Biochemist: This site on the minor capsid protein poses an awkward chemical problem: a stretch rich in alanine and glycine offers little side chain to grip, and charged groups lie nearby. How does a nanobody hold on?

The target is MARFDHVDSAIGIVRAPINANFAEADWDTVIGVGINGTGKAVKGAGQTGVIGVVVPGRTVYRAGQVCDIMQKGDIVDVAGLAAGTKYYVGADGELTATATDNTYVGYTVEADRLVVAGF

The starting nanobody, our first reference, is QVQLQESGGGLVQPGGSLRLSCAASGFTEGVIQFSWVRQAPGEGREWVSSINVDDGSTYYADSVKGRFTIARDNVKNTLYLLMDSLKSDDTAVYYCARYGTNPRLNSWGQGTQVTVSS

Structural biologist: Every structure and binding verdict here is computed, with no experiment behind it. Numbering is sequential along each chain. Substitutions are always in the nanobody, and the residues they touch belong to the target.

Biochemist: Gln33 in CDR1 rests on Ala82 and Ala83 and hydrogen-bonds to the Ala83 backbone. Ser50 in CDR2 grazes Ala83, and Tyr99 in CDR3 covers Gly80, Leu81 and Ala82. In what direction, if any, would Q33N/S50R/Y99Q move binding?

Structural biologist: Sharply downward, by prediction, with no reliable pose. A shorter amide, a bulky cation and a lost ring could each contribute.

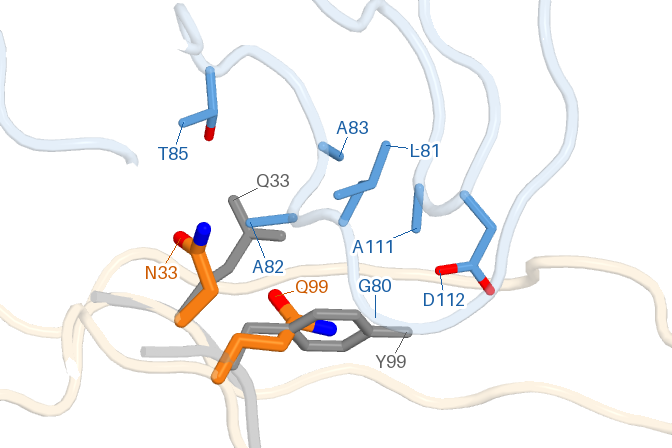
Y99Q and Q33N overlaid on the reference pose near target Gly80 to Ala83, with old side chains gray, new ones orange and target residues blue. Dashes in these pictures mark polar contacts in a single prediction; the discussion ignores those that don't recur across predictions.

Biochemist: Phe34 in CDR1 has no lasting target contact. Judge F34D/Y99L, which also removes the ring over Gly80 to Ala82: does binding drop?

Structural biologist: Yes, predicted binding drops steeply, and no clear complex emerges. Phe34 may support the nanobody's core, where a charge would be costly.

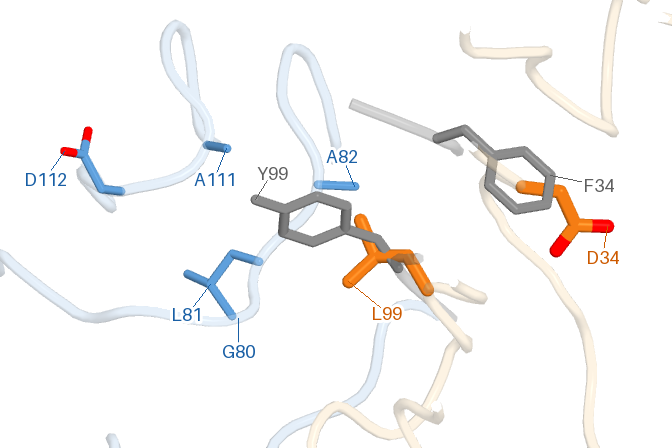
Y99L and F34D, with target Gly80, Leu81 and Ala82.

Biochemist: Ile32 in CDR1 touches Ala82, while Thr101 in CDR3 lies against Ala97 and bonds through its backbone to Thr96 and Ala97. Does I32Y/Y99I/T101I do anything to binding?

Structural biologist: Yes, it greatly weakens modelled binding. With no trustworthy pose, I cannot apportion the loss among the three substitutions.

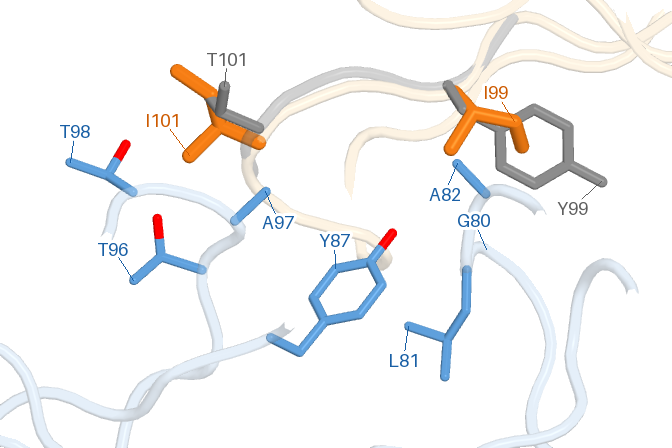
Y99I and T101I on the reference pose, with target Ala82, Thr96 and Ala97.

Biochemist: In CDR3, Pro103 nestles against Leu81, Tyr87 and Leu95. Arg104 forms salt bridges with Asp26 and Glu94, bonds to the Ala25 backbone and sits near Lys43. Tell me if Q33V/P103A/R104Y compromises binding.

Structural biologist: Yes, severely, in the prediction. The mutant finds no definite placement, plausibly because it gives up hydrogen bonding, nonpolar surface and charge pairing together.

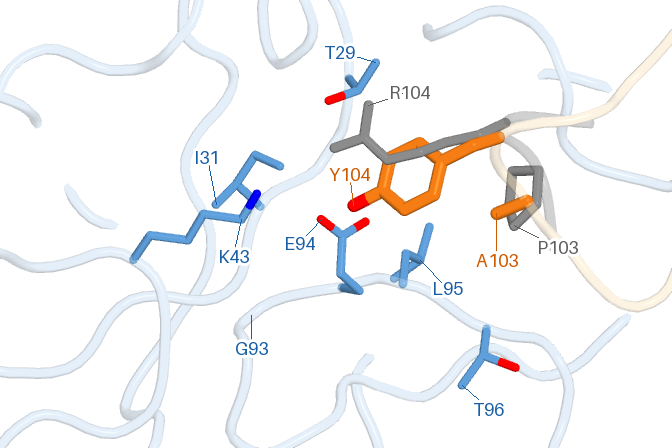
R104Y and P103A on the reference pose, near target Glu94 and Leu95.

Biochemist: S50R/R104S puts an arginine beside Ala83 and removes the one bridging Asp26 and Glu94. Which way, if any, would binding move?

Structural biologist: Far downward, as computed, leaving the docking uncertain. The net charge is unchanged, which suggests that the arginine's location matters.

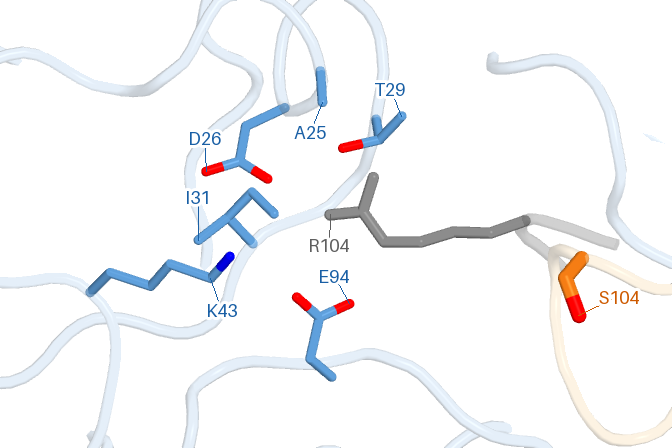
R104S on the reference pose, with target Asp26, Lys43 and Glu94.

Biochemist: Judge Q33Y/S50H, which changes two residues next to the target's Ala83: does binding drop?

Structural biologist: Yes, a large drop is predicted, without a dependable pose. Two rings may crowd a loop whose small residues invite a close approach.

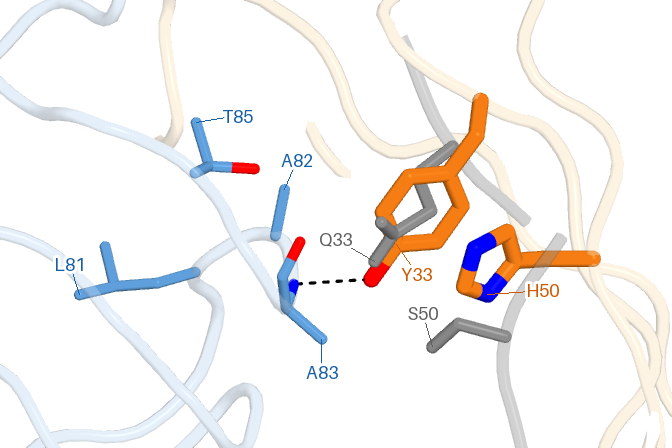
Q33Y and S50H, with target Ala82, Ala83 and Thr85.

Biochemist: Ser57 in CDR2 makes no persistent contact, whereas Tyr99 spans Gly80 to Ala82. Does S57I/Y99T affect binding at all?

Structural biologist: Yes, it strengthens predicted binding, and this mutant becomes the reference. Thr99 touches Leu81 and Ala82, while Ile57 has no regular partner. Elsewhere, the nanobody's Tyr59 gains contact with Ala83, its Asp62 approaches the like-charged Glu110, and its Asn106 stops pressing on Gly80. A smaller residue at 99 may let the surfaces settle together, though Ile57 could contribute indirectly.

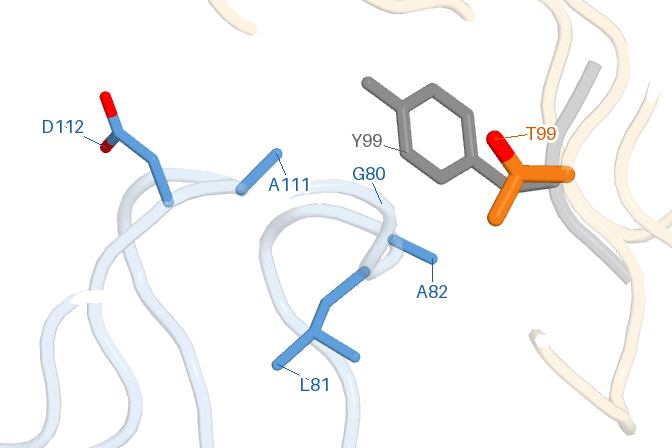
Y99T beside target Gly80, Leu81 and Ala82.

Biochemist: Tell me if I32H/Q33I/R104Y compromises binding. It alters the CDR1 pair on Ala82 and the arginine between the target's acids.

Structural biologist: Yes, modelled binding is badly compromised, and the pose is unresolved. Isoleucine cannot supply glutamine's side-chain hydrogen bond, nor tyrosine arginine's charge, so both losses are suspects.

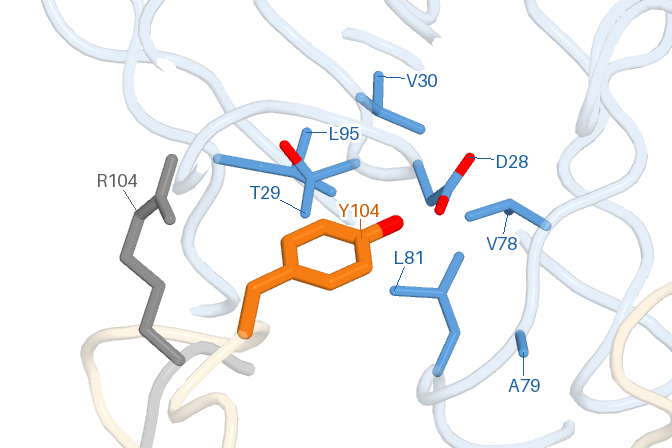
R104Y, with target Thr29, Val30 and Leu95.

Biochemist: Asn106 in CDR3 hydrogen-bonds to the Gly80 backbone, as Gln33 does to Ala83 and Arg104 to Ala25. Where, if anywhere, would Q33H/R104T/N106Q take binding?

Structural biologist: A long way down, by prediction, with no settled arrangement. Bonds to backbone demand precise reach, so even lengthening an amide might hurt, quite apart from the lost salt bridges.

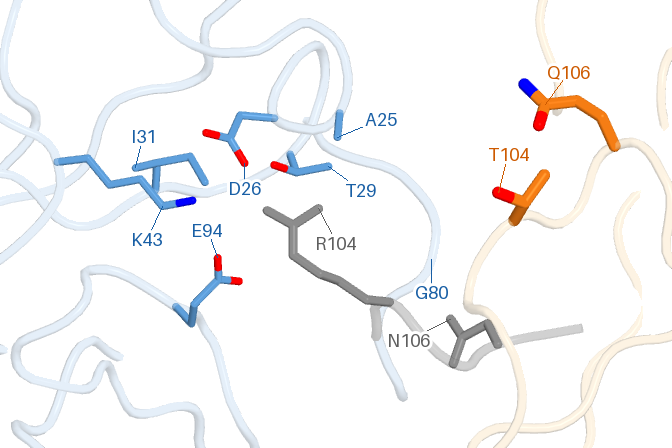
R104T and N106Q on the reference pose, with target Asp26, Gly80 and Glu94.

Biochemist: Thr99 sits against Leu81 and Ala82, and Arg104 against Glu94. Judge T99W/R104Y: does binding fall?

Structural biologist: Yes, computed binding falls heavily, and no convincing pose remains. Tryptophan may be too bulky here, but removing the cation could be enough.

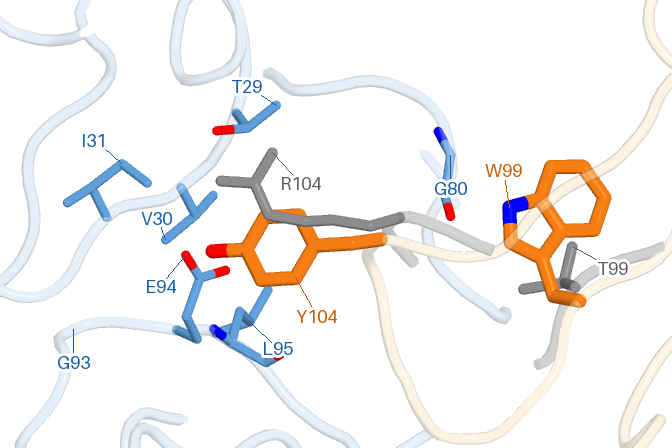
R104Y and T99W on the reference pose, with target Gly80, Glu94 and Leu95.

Biochemist: Tyr59 in CDR2 lies across Ala83 and Gly84. Does Y59V/R104H/N106S, which also changes the partners of Glu94 and Gly80, do anything to binding?

Structural biologist: Yes, it is expected to weaken it greatly. The geometry is uncertain, but histidine, short and mostly neutral, is probably a poor stand-in for arginine, and the other two side chains lose reach.

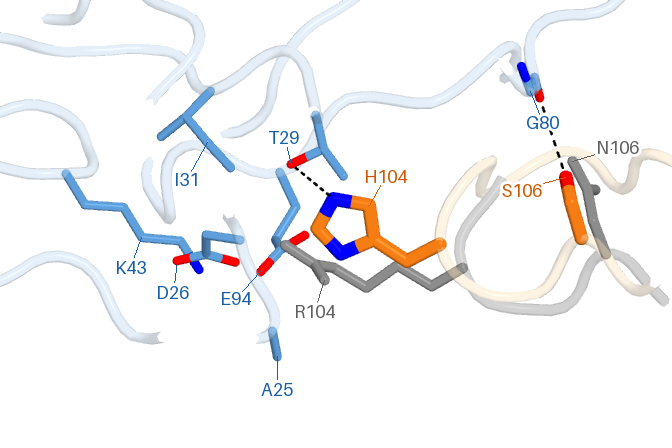
R104H and N106S, with target Asp26, Gly80 and Glu94.

Biochemist: Thr101 meets Ala97, Arg104 pairs with both acids, and neighbouring Leu105 has no stable contact. Tell me if T101P/R104K/L105R compromises binding.

Structural biologist: No, predicted binding is about the same, so the reference stays. Lys104 keeps both salt bridges and touches Thr29, though the Ala25 bond goes. Pro101 retains the backbone bond to Ala97 without the packing, Arg105 finds no steady partner, and Thr99 leaves Leu81. I infer that positive charge with a long reach matters more at 104 than arginine's exact shape.

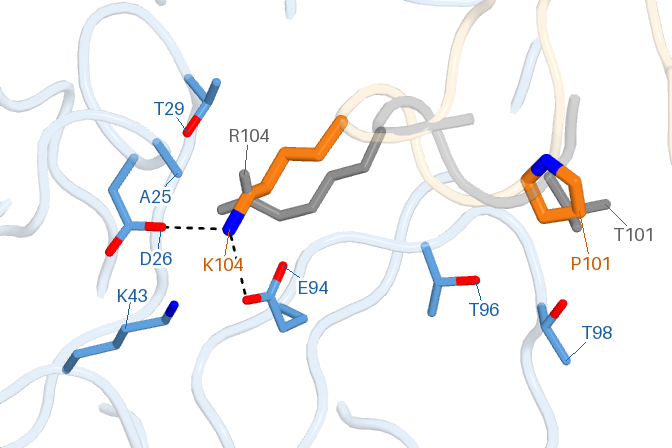
R104K and T101P, with target Asp26, Thr29, Glu94 and Thr96.

Biochemist: Thr99 and Pro103 share Leu81, and the proline also touches Leu95. In what direction, if any, would T99N/P103N/R104Y move binding?

Structural biologist: Steeply downward in the model, with no credible docking. Polar amides probably suit those leucines poorly, and the charge at 104 is gone too.

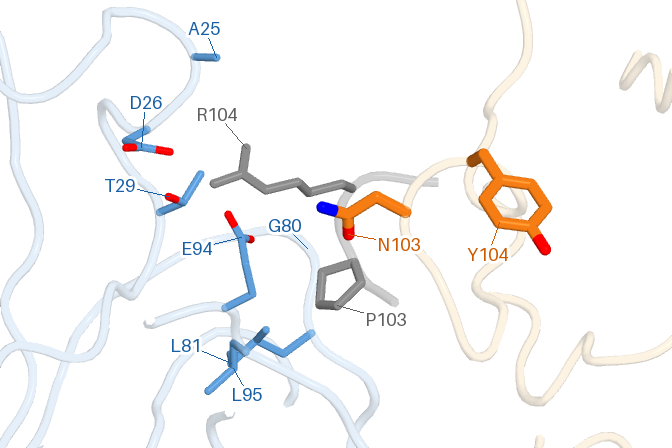
R104Y and P103N on the reference pose, with target Leu81, Glu94 and Leu95.

Biochemist: Judge Y59W/R104Y, replacing the ring on Ala83 and Gly84 and the cation at Asp26 and Glu94: does binding drop?

Structural biologist: Yes, the predicted drop is large, and the nanobody shifts position. Tyr104 touches Thr29 and Leu95 and bonds to the Val30 backbone. Trp59 keeps only Ala83, and Thr99 loses Leu81. The new contacts apparently cannot make up for the missing salt bridges and packing.

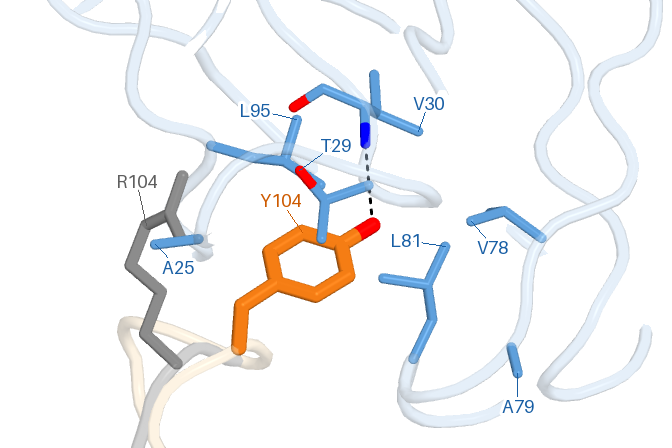
R104Y near target Thr29, Val30 and Leu95.

Biochemist: Gln33, Tyr59 and Thr99 together line the target's loop from Leu81 to Gly84. Does Q33H/Y59L/T99G change binding at all?

Structural biologist: Yes, computed binding is much weaker, with no assured pose. Arg104 is still present, so its charge seems insufficient without a good fit along this loop.

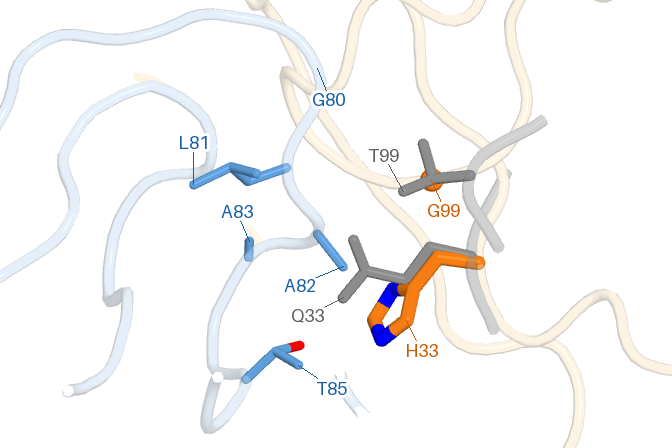
Q33H and T99G on the reference pose, beside target Gly80 to Ala83.

Biochemist: Gly30 in CDR1 and Leu105 lack consistent contacts, while Thr99 touches Leu81 and Ala82. Tell me if G30D/T99I/L105Y compromises binding.

Structural biologist: It doesn't; it strengthens predicted binding, and this mutant becomes the reference. Ile99 touches only Ala82, Pro103 regains contact with Tyr87, and neither Asp30 nor Tyr105 steadily engages the target. Isoleucine keeps threonine's branching and is less polar, which may suit alanine, but the contacts do not show which substitution helps.

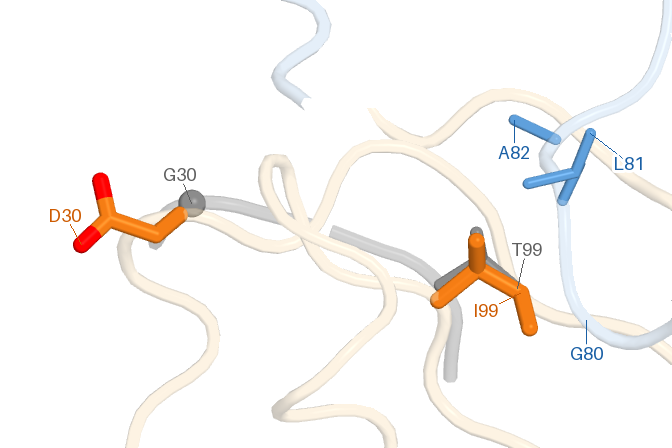
T99I and G30D, with target Gly80, Leu81 and Ala82.

Biochemist: Ile99 rests on Ala82, Asn102 in CDR3 hydrogen-bonds to Glu94, and Asn106 to Gly80. Which way, if any, would I99D/N102D/N106I shift binding?

Structural biologist: Far downward, by prediction, and no firm pose results. Asp102 could repel Glu94, Asp99 would put charge against a nonpolar surface, and Ile106 has no side-chain hydrogen bond to offer.

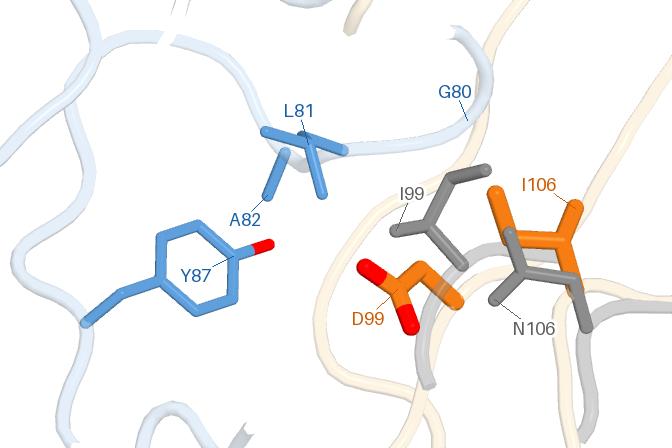
I99D and N106I on the reference pose, with target Gly80, Ala82 and Tyr87.

Biochemist: Gln33 holds the Ala83 backbone, and Thr101 lies against Ala97. Judge Q33I/T101L: does binding drop?

Structural biologist: Yes, modelled binding drops greatly, leaving the placement unclear. Since a mutant with proline at 101 holds steady, I suspect the lost glutamine, although leucine could also fit badly.

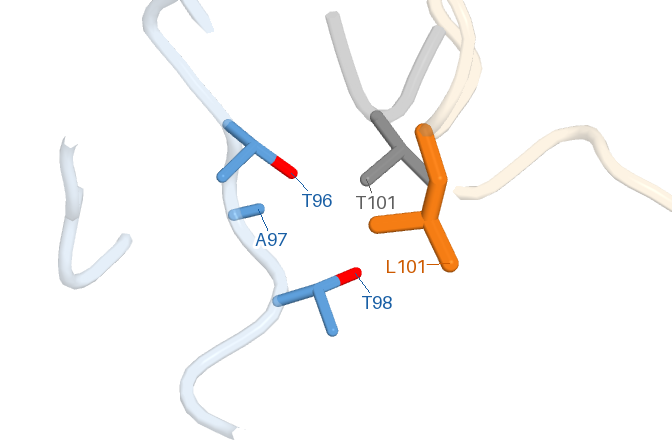
T101L on the reference pose, beside target Thr96, Ala97 and Thr98.

Biochemist: Does I32L/T101N/R104W do anything to binding? It changes the partners of Ala82, Ala97 and the two acids.

Structural biologist: Yes, it greatly weakens predicted binding. Leu32 still touches Ala82 and Asn101 keeps the backbone bond to Ala97, though not the packing, but Trp104 merely brushes Ala25. The missing salt bridges are the likeliest cause.

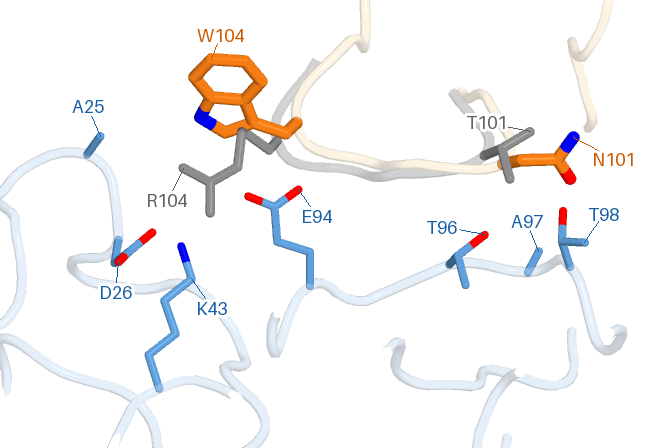
R104W and T101N, with target Ala25, Asp26, Glu94 and Ala97.

Biochemist: Which design ranks highest overall?

Structural biologist: The one carrying G30D/S57I/Y99I/L105Y relative to the start. Its predicted binding is far better than the starting nanobody's, and its interface is modelled with confidence.

Its sequence is QVQLQESGGGLVQPGGSLRLSCAASGFTEDVIQFSWVRQAPGEGREWVSSINVDDGITYYADSVKGRFTIARDNVKNTLYLLMDSLKSDDTAVYYCARIGTNPRYNSWGQGTQVTVSS

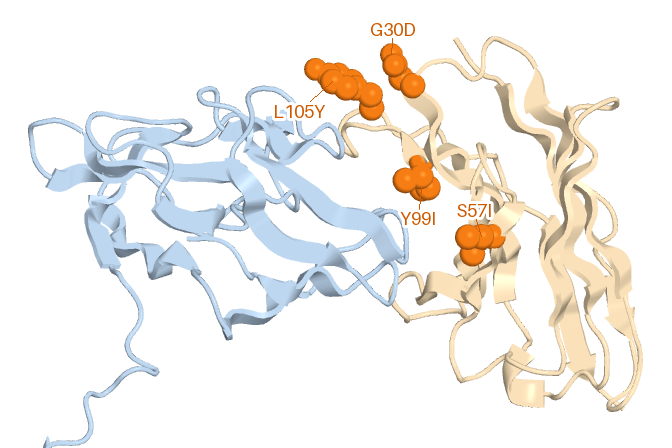
The whole final complex, with the target pale blue, the nanobody pale orange and side chains that differ from the start as orange spheres.

Biochemist: So what does this target want from a binder?

Structural biologist: The predictions favor a long cation at nanobody position 104, arginine or possibly lysine, reaching the target's Asp26 and Glu94. Beside it, Asn102 bonds to Glu94 and Pro103 fits against Leu81, Tyr87 and Leu95. Where the target offers little side chain, they favor gripping its backbone: Gln33 to Ala83, Asn106 to Gly80, and the main chain of residue 101 to Ala97.

Close packing completes the interface, with Ile32 and a compact, branched residue at 99 on Ala82, and Tyr59 over Ala83 and Gly84. In the framework, Trp47 covers Ala83 and Glu110 to Asp112, and Trp108 meets Gly80, though neither is varied.

The predictions argue against neutral residues at 104, replacing Gln33 or Pro103, bulk at 50, and acids facing the target's Ala82 or Glu94. Every mutant combines substitutions, so each of these preferences remains an inference.